# Side-chain swaps in an antibody Fv against thioredoxin

The target is a thioredoxin from Bacteroidota.

Target sequence (residues unprefixed): MAEFQNILQSGKLVLVDFSAEWCGPCKMMAPVLKEVKERLGDAVTILKVDVDRNPAAARAYEVQGVPTLVLIRSGKTLWRQSGAMPAHQLMQIIQQHS

Starting Fv (heavy chain H:, light chain L:, each numbered sequentially): VH: QVQLVQSGAEVKKPGASVKVSCKASGYTFTRYALHWVRQAPGQGLEWMGNITPYKGDTNYAEKFKNRVTMTRDTSISTAYMELSRLRSDDTAVYYCAREDYYIALAYWGQGTLVTVSS VL: DIVMTQSPLSLPVTPGEPASISCRSSQNLFAEFNVDLLEWYLQKPGQSPQLLIYKASNRASGVPDRFSGSGSGTDFTLKISRVEAEDVGVYYCFQSSDYPYTFGQGTKVEIK

The predicted pose of the binder on its target:
Amino acid sequence: MAEFQNILQSGKLVLVDFSAEWCGPCKMMAPVLKEVKERLGDAVTILKVDVDRNPAAARAYEVQGVPTLVLIRSGKTLWRQSGAMPAHQLMQIIQQHS
Amino acid sequence: QVQLVQSGAEVKKPGASVKVSCKASGYTFTRYALHWVRQAPGQGLEWMGNITPYKGDTNYAEKFKNRVTMTRDTSISTAYMELSRLRSDDTAVYYCAREDYYIALAYWGQGTLVTVSS
Amino acid sequence: DIVMTQSPLSLPVTPGEPASISCRSSQNLFAEFNVDLLEWYLQKPGQSPQLLIYKASNRASGVPDRFSGSGSGTDFTLKISRVEAEDVGVYYCFQSSDYPYTFGQGTKVEIK
């Protein structure tokens, strides 16, 4: 978790994907995030957080369901949304906050 | 409605083991961690560990790590806590409690008294 | 291990008067996530514990507004603005920030 805070405080744009192994829609996000990373490269850092293995992080970010996507820069939440979404829409959101 | 119903009181001799059950209802059993907490007579609450029922992963307090085993049977929505090599100071009420959103111990079972005596 | 220290351990009260319970953490609970993962529980005589407060200051559903939590980091307080007879029992603070999770020693509130 010290590594988690270091990443969030780095000044880079960070997209956090809160997920769980029992979550069917979370599996649909894997190809979405891959496409986002391929197209945006170093413009965004993508971090996957399993809520069962990281319960304190899930409690801290008030994760009520999975998937939950949170966009962060310098420790500040810029945007969040529960539920899966397509890569095109997610890339637009990331670029709006770049 | 979330309910946690625990097995009945037990009397054990030193050196024995005890296995306490916690049957869950009113929610999807595999989606929430279950914690075990004990309370010796006249004493405070003590966290023992938890289990995440989907894969059965556990976290134990160091004090209990070598004597406790937490398991579950997802087919009957039931968690178990087994404590071995019992001593008289293991006499306590044992609680299961379910995690929720922002809350570690949101829903509690009724408790199970385990008495360890010669 | 994070040690949670409560004071007082015994708190006799007169109904209608305020009560205040202190909880101190051996480590800063705010530092890891900028959120205090601190909870308060009440155990009434003969009952299982019940949640009162989560994240240091948020009242759980159904908890009367005479209960309030405050503090951050290492120092936390539970206040009861006017104690009622049904408020007797043992109050525990609890941290869920880092394993192992730990309780305070408890504060027994009773009518004097």
């Amino acid at each position: 978790m010290a590594e988690f805070q270091n990443i969030l405080q780095s000044g880079k744009l960070v997209l956090v994907d809160f997920s769980a192994e029992w979550c069917g829609p979370c599996k649909m996000m894997a190809p979405v995030l891959k496409e986002v990373k391929e197209r945006l490269g170093d413009a965004v850092t993508i971090l996957k957080v399993d809520v069962d293995r990281n319960p304190a992080a899930a409690r801290a970010y008030e994760v009520q369901g999975v998937p939950t996507l949170v966009l962060i820069r310098s420790g500040k939440t810029l945007w969040r949304q529960s539920g899966a979404m397509p890569a095109h829409q997610l890339m637009q959101i990331i670029q709006q906050h770049s | 409605q979330v309910q946690l119903v625990q097995s009945g009181a037990e009397v054990k001799k030193p050196g024995a083991s005890v296995k306490v059950s916690c049957k869950a209802s009113g929610y999807t059993f595999t989606r929430y961690a279950l914690h075990w907490v004990r309370q010796a007579p006249g004493q405070g609450l003590e966290w023992m560990g938890n289990i995440t029922p989907y894969k059965g992963d556990t976290n134990y307090a160091e004090k209990f790590k070598n004597r406790v085993t937490m398991t579950r049977d997802t087919s009957i929505s039931t968690a178990y806590m087994e404590l071995s090599r019992l001593r008289s100071d293991d006499t306590a009420v044992y609680y299961c409690a379910r995690e929720d959103y922002y809350i570690a111990l949101a829903y509690w079972g009724q408790g199970t008294l385990v008495t360890v005596s010669s | 291990d994070i040690v949670m220290t409560q004071s007082p351990l015994s708190l006799p009260v007169t109904p209608g008067e305020p009560a205040s319970i202190s909880c101190r953490s051996s480590q800063n609970l705010f530092a890891e996530f900028n959120v205090d993962l601190l909870e308060w529980y009440l155990q009434k005589p003969g009952q299982s514990p019940q949640l009162l407060i989560y994240k240091a200051s948020n009242r759980a559903s159904g908890v009367p507004d005479r209960f309030s939590g405050s503090g951050s980091g290492t120092d936390f307080t539970l206040k009861i603005s006017r104690v009622e007879a049904e408020d007797v029992g043992v109050y525990y603070c609890f941290q869920s920030s880092d394993y192992p999770y730990t309780f305070g020693q408890g504060t027994k509130v009773e009518i004097k």

All structures and binding effects described here are predicted by computation, not measured.

## Trial 1

For this binder, H:T30W/H:A104D/L:E32L is predicted to hinder binding severely, so the starting design remains the reference, the best design so far. Originally, H:T30 grazes W22, H:A104 rests against R59 and L:E32 against M1. The variant cannot be placed reliably on the target, so its contacts offer no explanation.

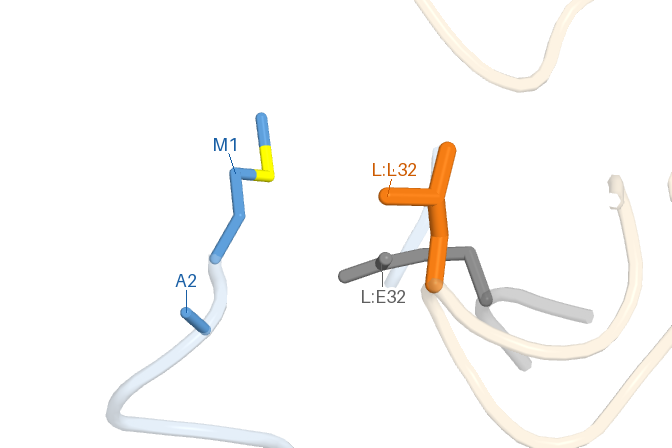
L:E32L near M1 and A2, with the old side chain gray, the new one orange and target residues blue. Throughout, dashed lines are the polar contacts of just the one model drawn; the text counts only contacts that most of the models share.

## Trial 2

As a result of H:D57E/L:S96D, predicted affinity increases, and this variant becomes the reference. H:E57 preserves the salt bridge to R53. In CDR-L3, L:D96 keeps serine's backbone hydrogen bond to R59 and now also packs and forms a salt bridge with that arginine. The added charge pair plausibly helps, although neither swap is tested alone.

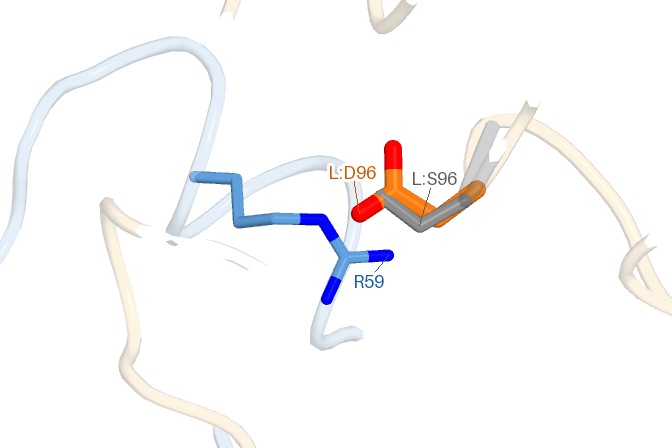
L:S96D beside R59.

## Trial 3

Predicted affinity with H:Y54D/L:N34D declines steeply from the reference. In CDR-H2, H:Y54 lies against E21 and W22; aspartate retains only W22, and H:T52 loses contact with D52. L:34 stays peripheral. Replacing a broad ring with a negative charge near the acidic E21 may account for the decline.

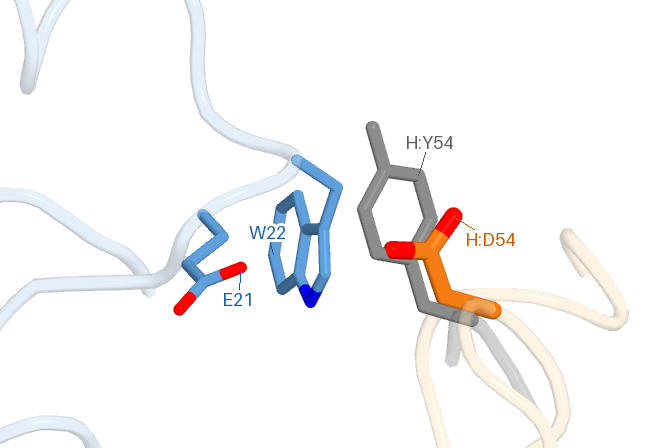
H:Y54D beside E21 and W22.

## Trial 4

For H:R31Y/H:Y101W/L:N34G, the model expects binding to hold, and the reference stays. In the reference, H:Y101 of CDR-H3 contacts V51, A58 and V63 and shares a backbone hydrogen bond with R59. Tryptophan keeps these and adds W22, Q64, G65 and V66. H:31 still meets W22, and L:34 remains marginal. The wider footprint brings no evident net gain.

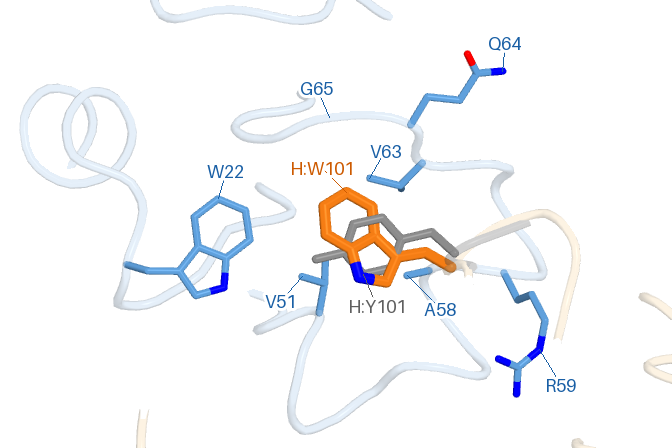
H:Y101W among W22, V51, A58, R59 and V63 to G65.

## Trial 5

Carrying H:Y54R/L:D96F, the binder is predicted to interact far more weakly than the reference. No dependable bound structure emerges. The swaps remove both the ring against E21 and W22 and an acidic partner of R59, and either loss could be responsible.

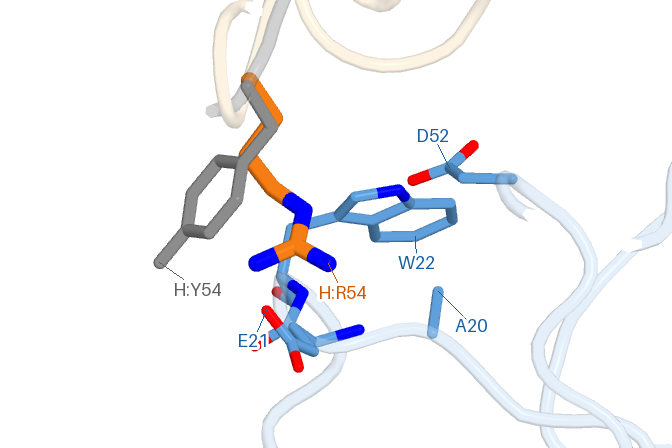
H:Y54R overlaid on the reference pose, near A20, E21, W22 and D52.

## Trial 6

H:Y102R/H:A104K is expected to hinder binding greatly. In the reference, H:Y102 lies against E62 and Q64, while H:A104 just reaches R59. The variant's placement is uncertain, but added positive charges in CDR-H3 could repel R59, and lysine may not fit where alanine does.

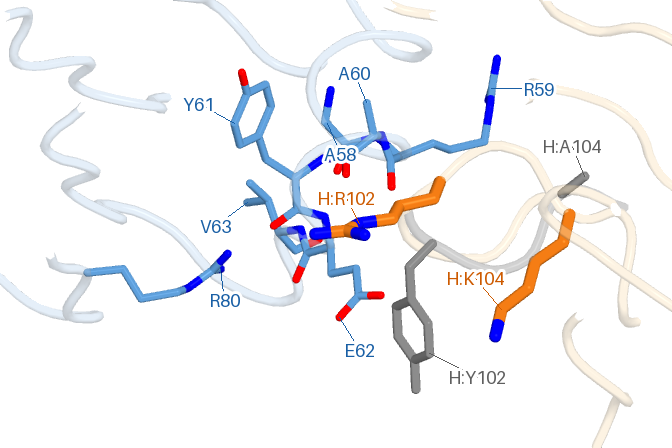
H:Y102R/H:A104K overlaid on the reference pose, near A58 to V63 and R80.

## Trial 7

With H:R31S/H:E99L/L:D96S, computed affinity decreases sharply. Beforehand, H:R31 contacts W22, and both H:E99 and L:D96 form salt bridges to R59. The model finds no convincing pose for the variant. Removing both acids around R59 is a likely cause, though the shorter side chain at H:31 may contribute.

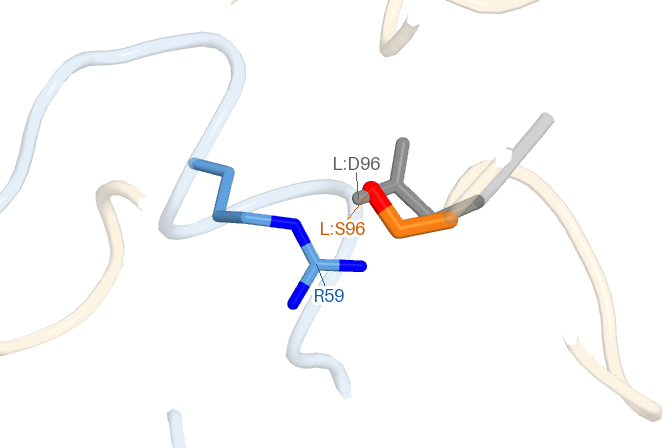
L:D96S beside R59.

## Trial 8

Predicted affinity with H:T30I/H:R31H/H:A33L improves on the reference, and these CDR-H1 swaps are carried forward. H:I30 packs against W22, which threonine only grazed, and H:H31 maintains arginine's contact with that residue. H:L33 reaches D52, whereas alanine had no steady partner. Elsewhere, L:F33 gains contact with M1 and H:K55 loses E21. The larger nonpolar side chains at H:30 and H:33 probably fill space at the interface, but their effects cannot be separated.

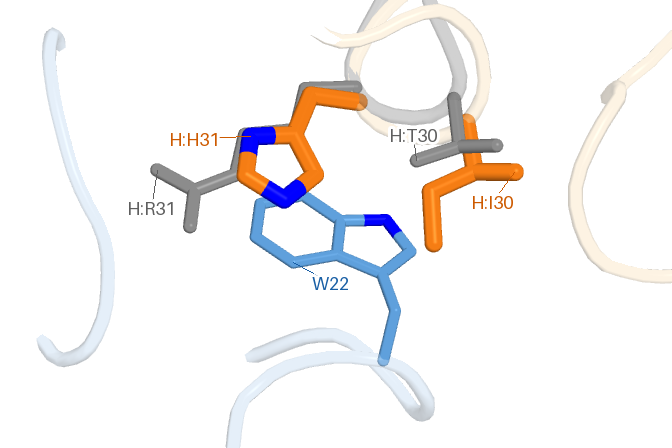
H:T30I/H:R31H beside W22.

## Trial 9

For H:T52I/H:Y101S/L:E32I, the model expects binding to rise, making this the reference. H:I52 extends threonine's contact with D52 to R53, and H:K55 no longer sits near the like charge of R53. H:S101 gives up tyrosine's packing with V51 and A58 and its hydrogen bonds to D52 and R59. It settles against Q64, to which H:Y102 gains a hydrogen bond. L:I32 loses glutamate's hold on M1 and only brushes Q5. The gains around R53 and Q64 may outweigh these losses, though no single swap can be credited.

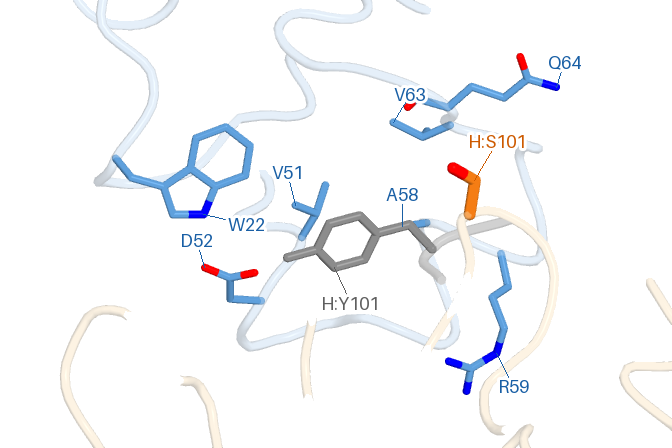
H:Y101S among V51, D52, A58, R59 and Q64.

## Trial 10

Carrying H:E99D/H:S101T/L:S97L, the binder roughly matches the reference in predicted strength, and the swaps are not kept. The shorter acid at H:99 still pairs with R59. H:T101 trades serine's Q64 contact for glancing ones, and L:97 stays at the fringe of A56. H:Y102 loses its hydrogen bond to Q64, perhaps offset by gains such as a bond from L:K55 to the R59 backbone.

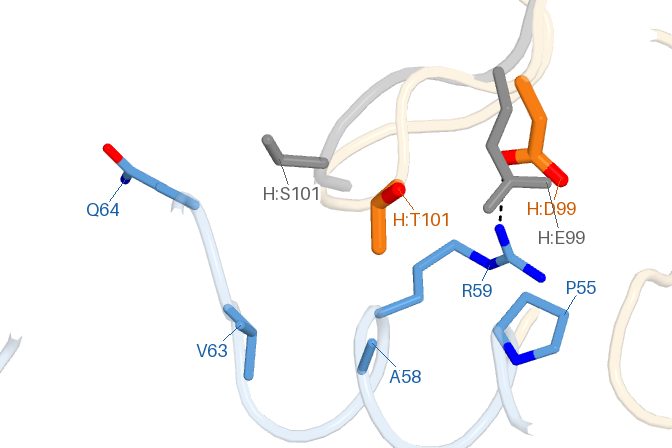
H:E99D/H:S101T near P55, A58, R59, V63 and Q64.

## Trial 11

For this binder, H:S101W/H:Y102I/L:L37P is predicted to be binding-neutral, leaving the reference in place. H:W101 keeps Q64 and adds E62, the pair that H:102 releases on becoming isoleucine. Proline at L:37 gives up leucine's contacts with A56 and R59, while L:K55 gains a hydrogen bond to the R59 backbone. Tryptophan may stand in for the neighboring ring that is lost.

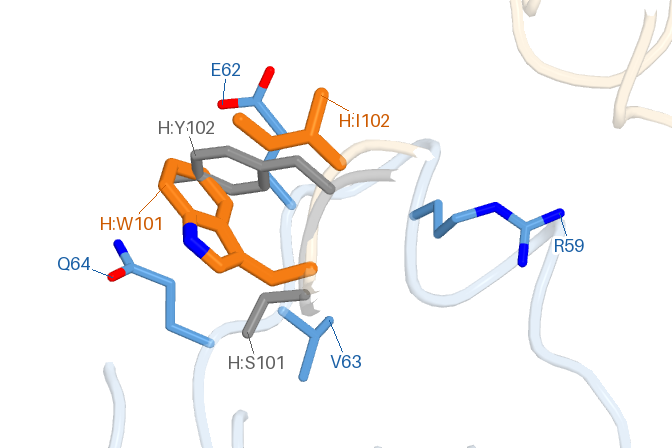
H:S101W/H:Y102I near R59, E62, V63 and Q64.

## Trial 12

As a result of H:H31N/H:Y54Q/H:S101F, modelled affinity decreases. H:N31 and H:Q54 both retain W22, but tyrosine's contact with E21 disappears. H:F101 spreads from Q64 to V51, V63 and G65 and bonds to the R59 backbone, while H:Y102 loses its hydrogen bond to Q64. Since other trials tolerate bulk at H:101, losing the ring at H:54 is a likelier cause.

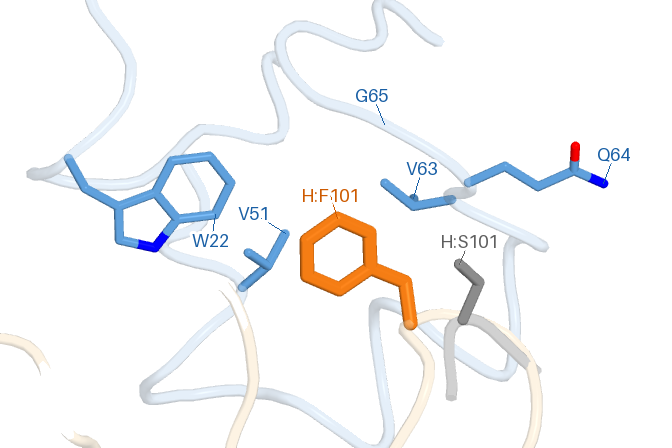
H:S101F among W22, V51, V63, Q64 and G65.

## Trial 13

Predicted affinity with H:E99D/H:S101T shows no real departure from the reference, which is retained. As in trial 10, the R59 salt bridge survives, while H:101 packing and H:Y102 hydrogen bonding with Q64 are lost. The similar result without L:S97L suggests that this peripheral swap matters little.

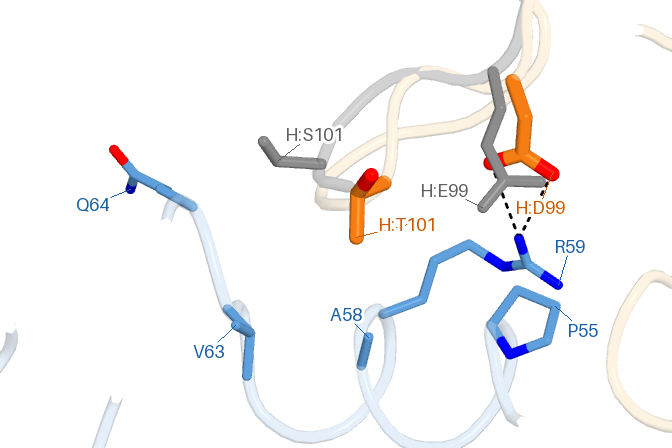
H:E99D/H:S101T with P55, A58, R59, V63 and Q64.

## Trial 14

For H:Y54F/H:A104S, the model expects binding to hold, so the reference is unchanged. Phenylalanine covers E21 and W22 as tyrosine does, and H:S104, like alanine, only skims R59. The hydroxyl at H:54 therefore appears dispensable while the ring remains.

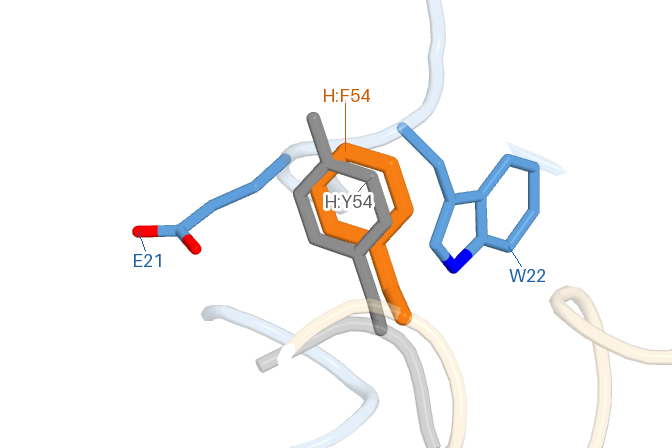
H:Y54F beside E21 and W22.

## Trial 15

Carrying H:S101K/H:Y102F/L:S97K, the binder is predicted to bind about as well as the reference and does not replace it. H:K101 stays against Q64 and adds a hydrogen bond, whereas H:F102 loses Q64 and keeps E62. L:97 remains marginal. Among other shifts, L:L37 releases R59 and L:K55 bonds to its backbone. Lysine at H:101 may take over tyrosine's role at Q64.

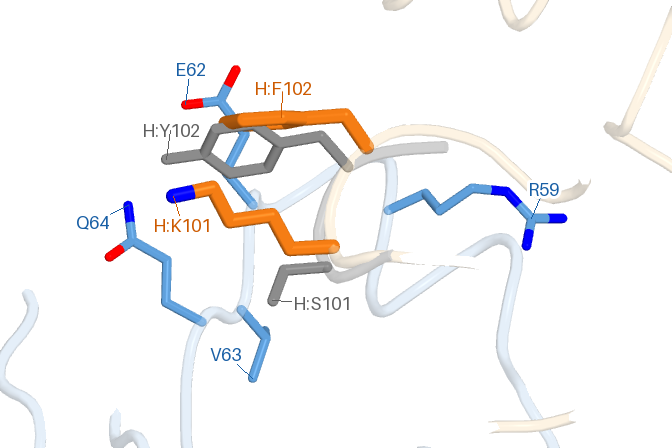
H:S101K/H:Y102F near R59, E62, V63 and Q64.

## Trial 16

H:I52V/L:V35R/L:Y101S is predicted to hinder binding severely. The smaller H:V52 keeps D52 but loses R53, and L:S101 cannot reproduce tyrosine's hydrogen bond to R59. Where valine met only A60, L:R35 also contacts Y61 and hydrogen-bonds to T77 and the backbones of A60 and G75. These additions apparently fail to offset the losses at R53 and R59, although the bulky arginine could itself carry a cost.

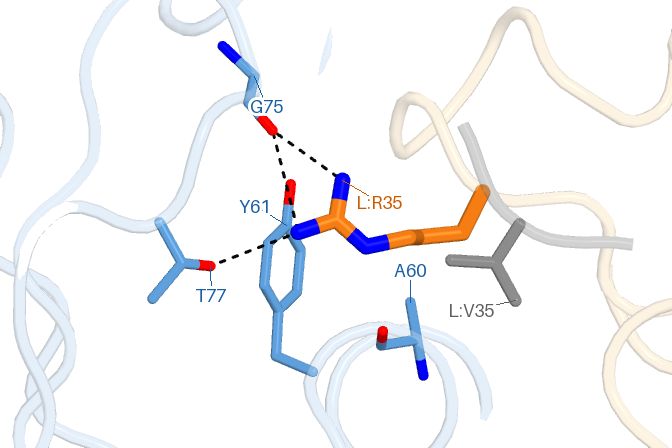
L:V35R among A60, Y61, G75 and T77.

## Trial 17

With H:Y54F/H:S101K/L:L37I, predicted affinity holds, and the reference stands. H:F54 again preserves contact with E21 and W22, and L:I37 adds A60 to leucine's A56 and R59. This time H:K101 leaves Q64 for V51, A58 and a backbone hydrogen bond with R59, suggesting that this position has more than one workable arrangement.

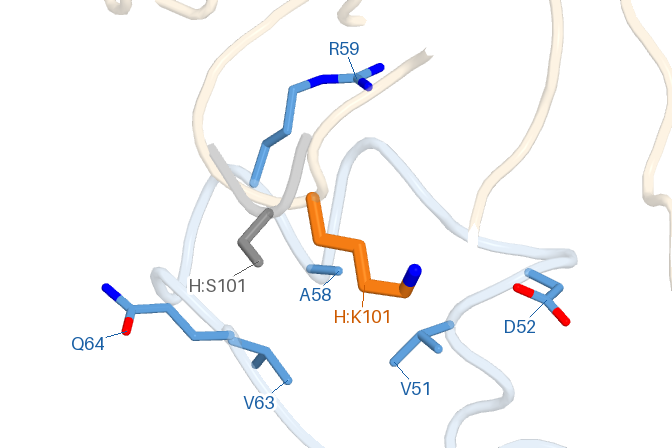
H:S101K among V51, D52, A58, R59, V63 and Q64.

## Final design and target preferences

The best design comes from trial 9 and is predicted to bind far better than the start. It carries H:T30I/H:R31H/H:A33L/H:T52I/H:D57E/H:Y101S/L:E32I/L:S96D.

Final sequence: VH: QVQLVQSGAEVKKPGASVKVSCKASGYTFIHYLLHWVRQAPGQGLEWMGNIIPYKGETNYAEKFKNRVTMTRDTSISTAYMELSRLRSDDTAVYYCAREDSYIALAYWGQGTLVTVSS VL: DIVMTQSPLSLPVTPGEPASISCRSSQNLFAIFNVDLLEWYLQKPGQSPQLLIYKASNRASGVPDRFSGSGSGTDFTLKISRVEAEDVGVYYCFQDSDYPYTFGQGTKVEIK

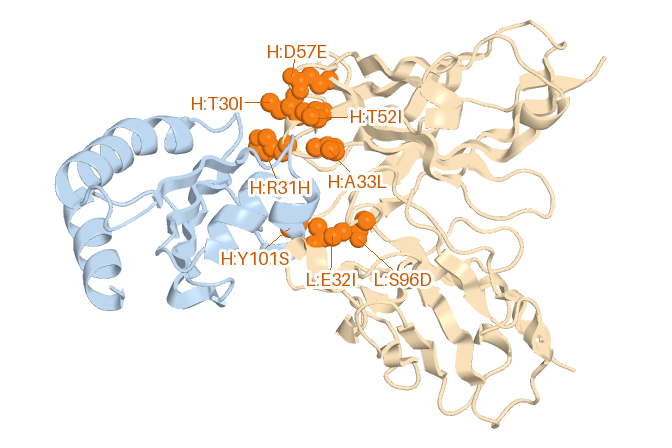
The final complex, with the target pale blue, the binder pale orange and side chains that differ from the start as orange spheres.

The predictions favor acidic partners for the target's arginines: glutamate or aspartate at H:99 and aspartate at L:96 around R59, supported by a hydrogen bond from L:Y101, and glutamate at H:57 opposite R53. They also favor tyrosine or phenylalanine at H:54 against E21 and W22, and sizeable aliphatic side chains at H:30, H:33 and H:52 over W22, D52 and R53, with H:H31 alongside W22. L:F33 on the nonpolar patch around F4 and A57, and L:K55 paired with E62, also support the interface but are never swapped.

H:101 accepts varied side chains, and H:102 can change when H:101 covers Q64, but extra contacts there bring no predicted gain. The predictions disfavor combinations that replace the H:54 ring with a charged or polar side chain, strip R59 of its partners, or put positive charges at both H:102 and H:104. Because every trial combines swaps, each preference at a single position remains an inference.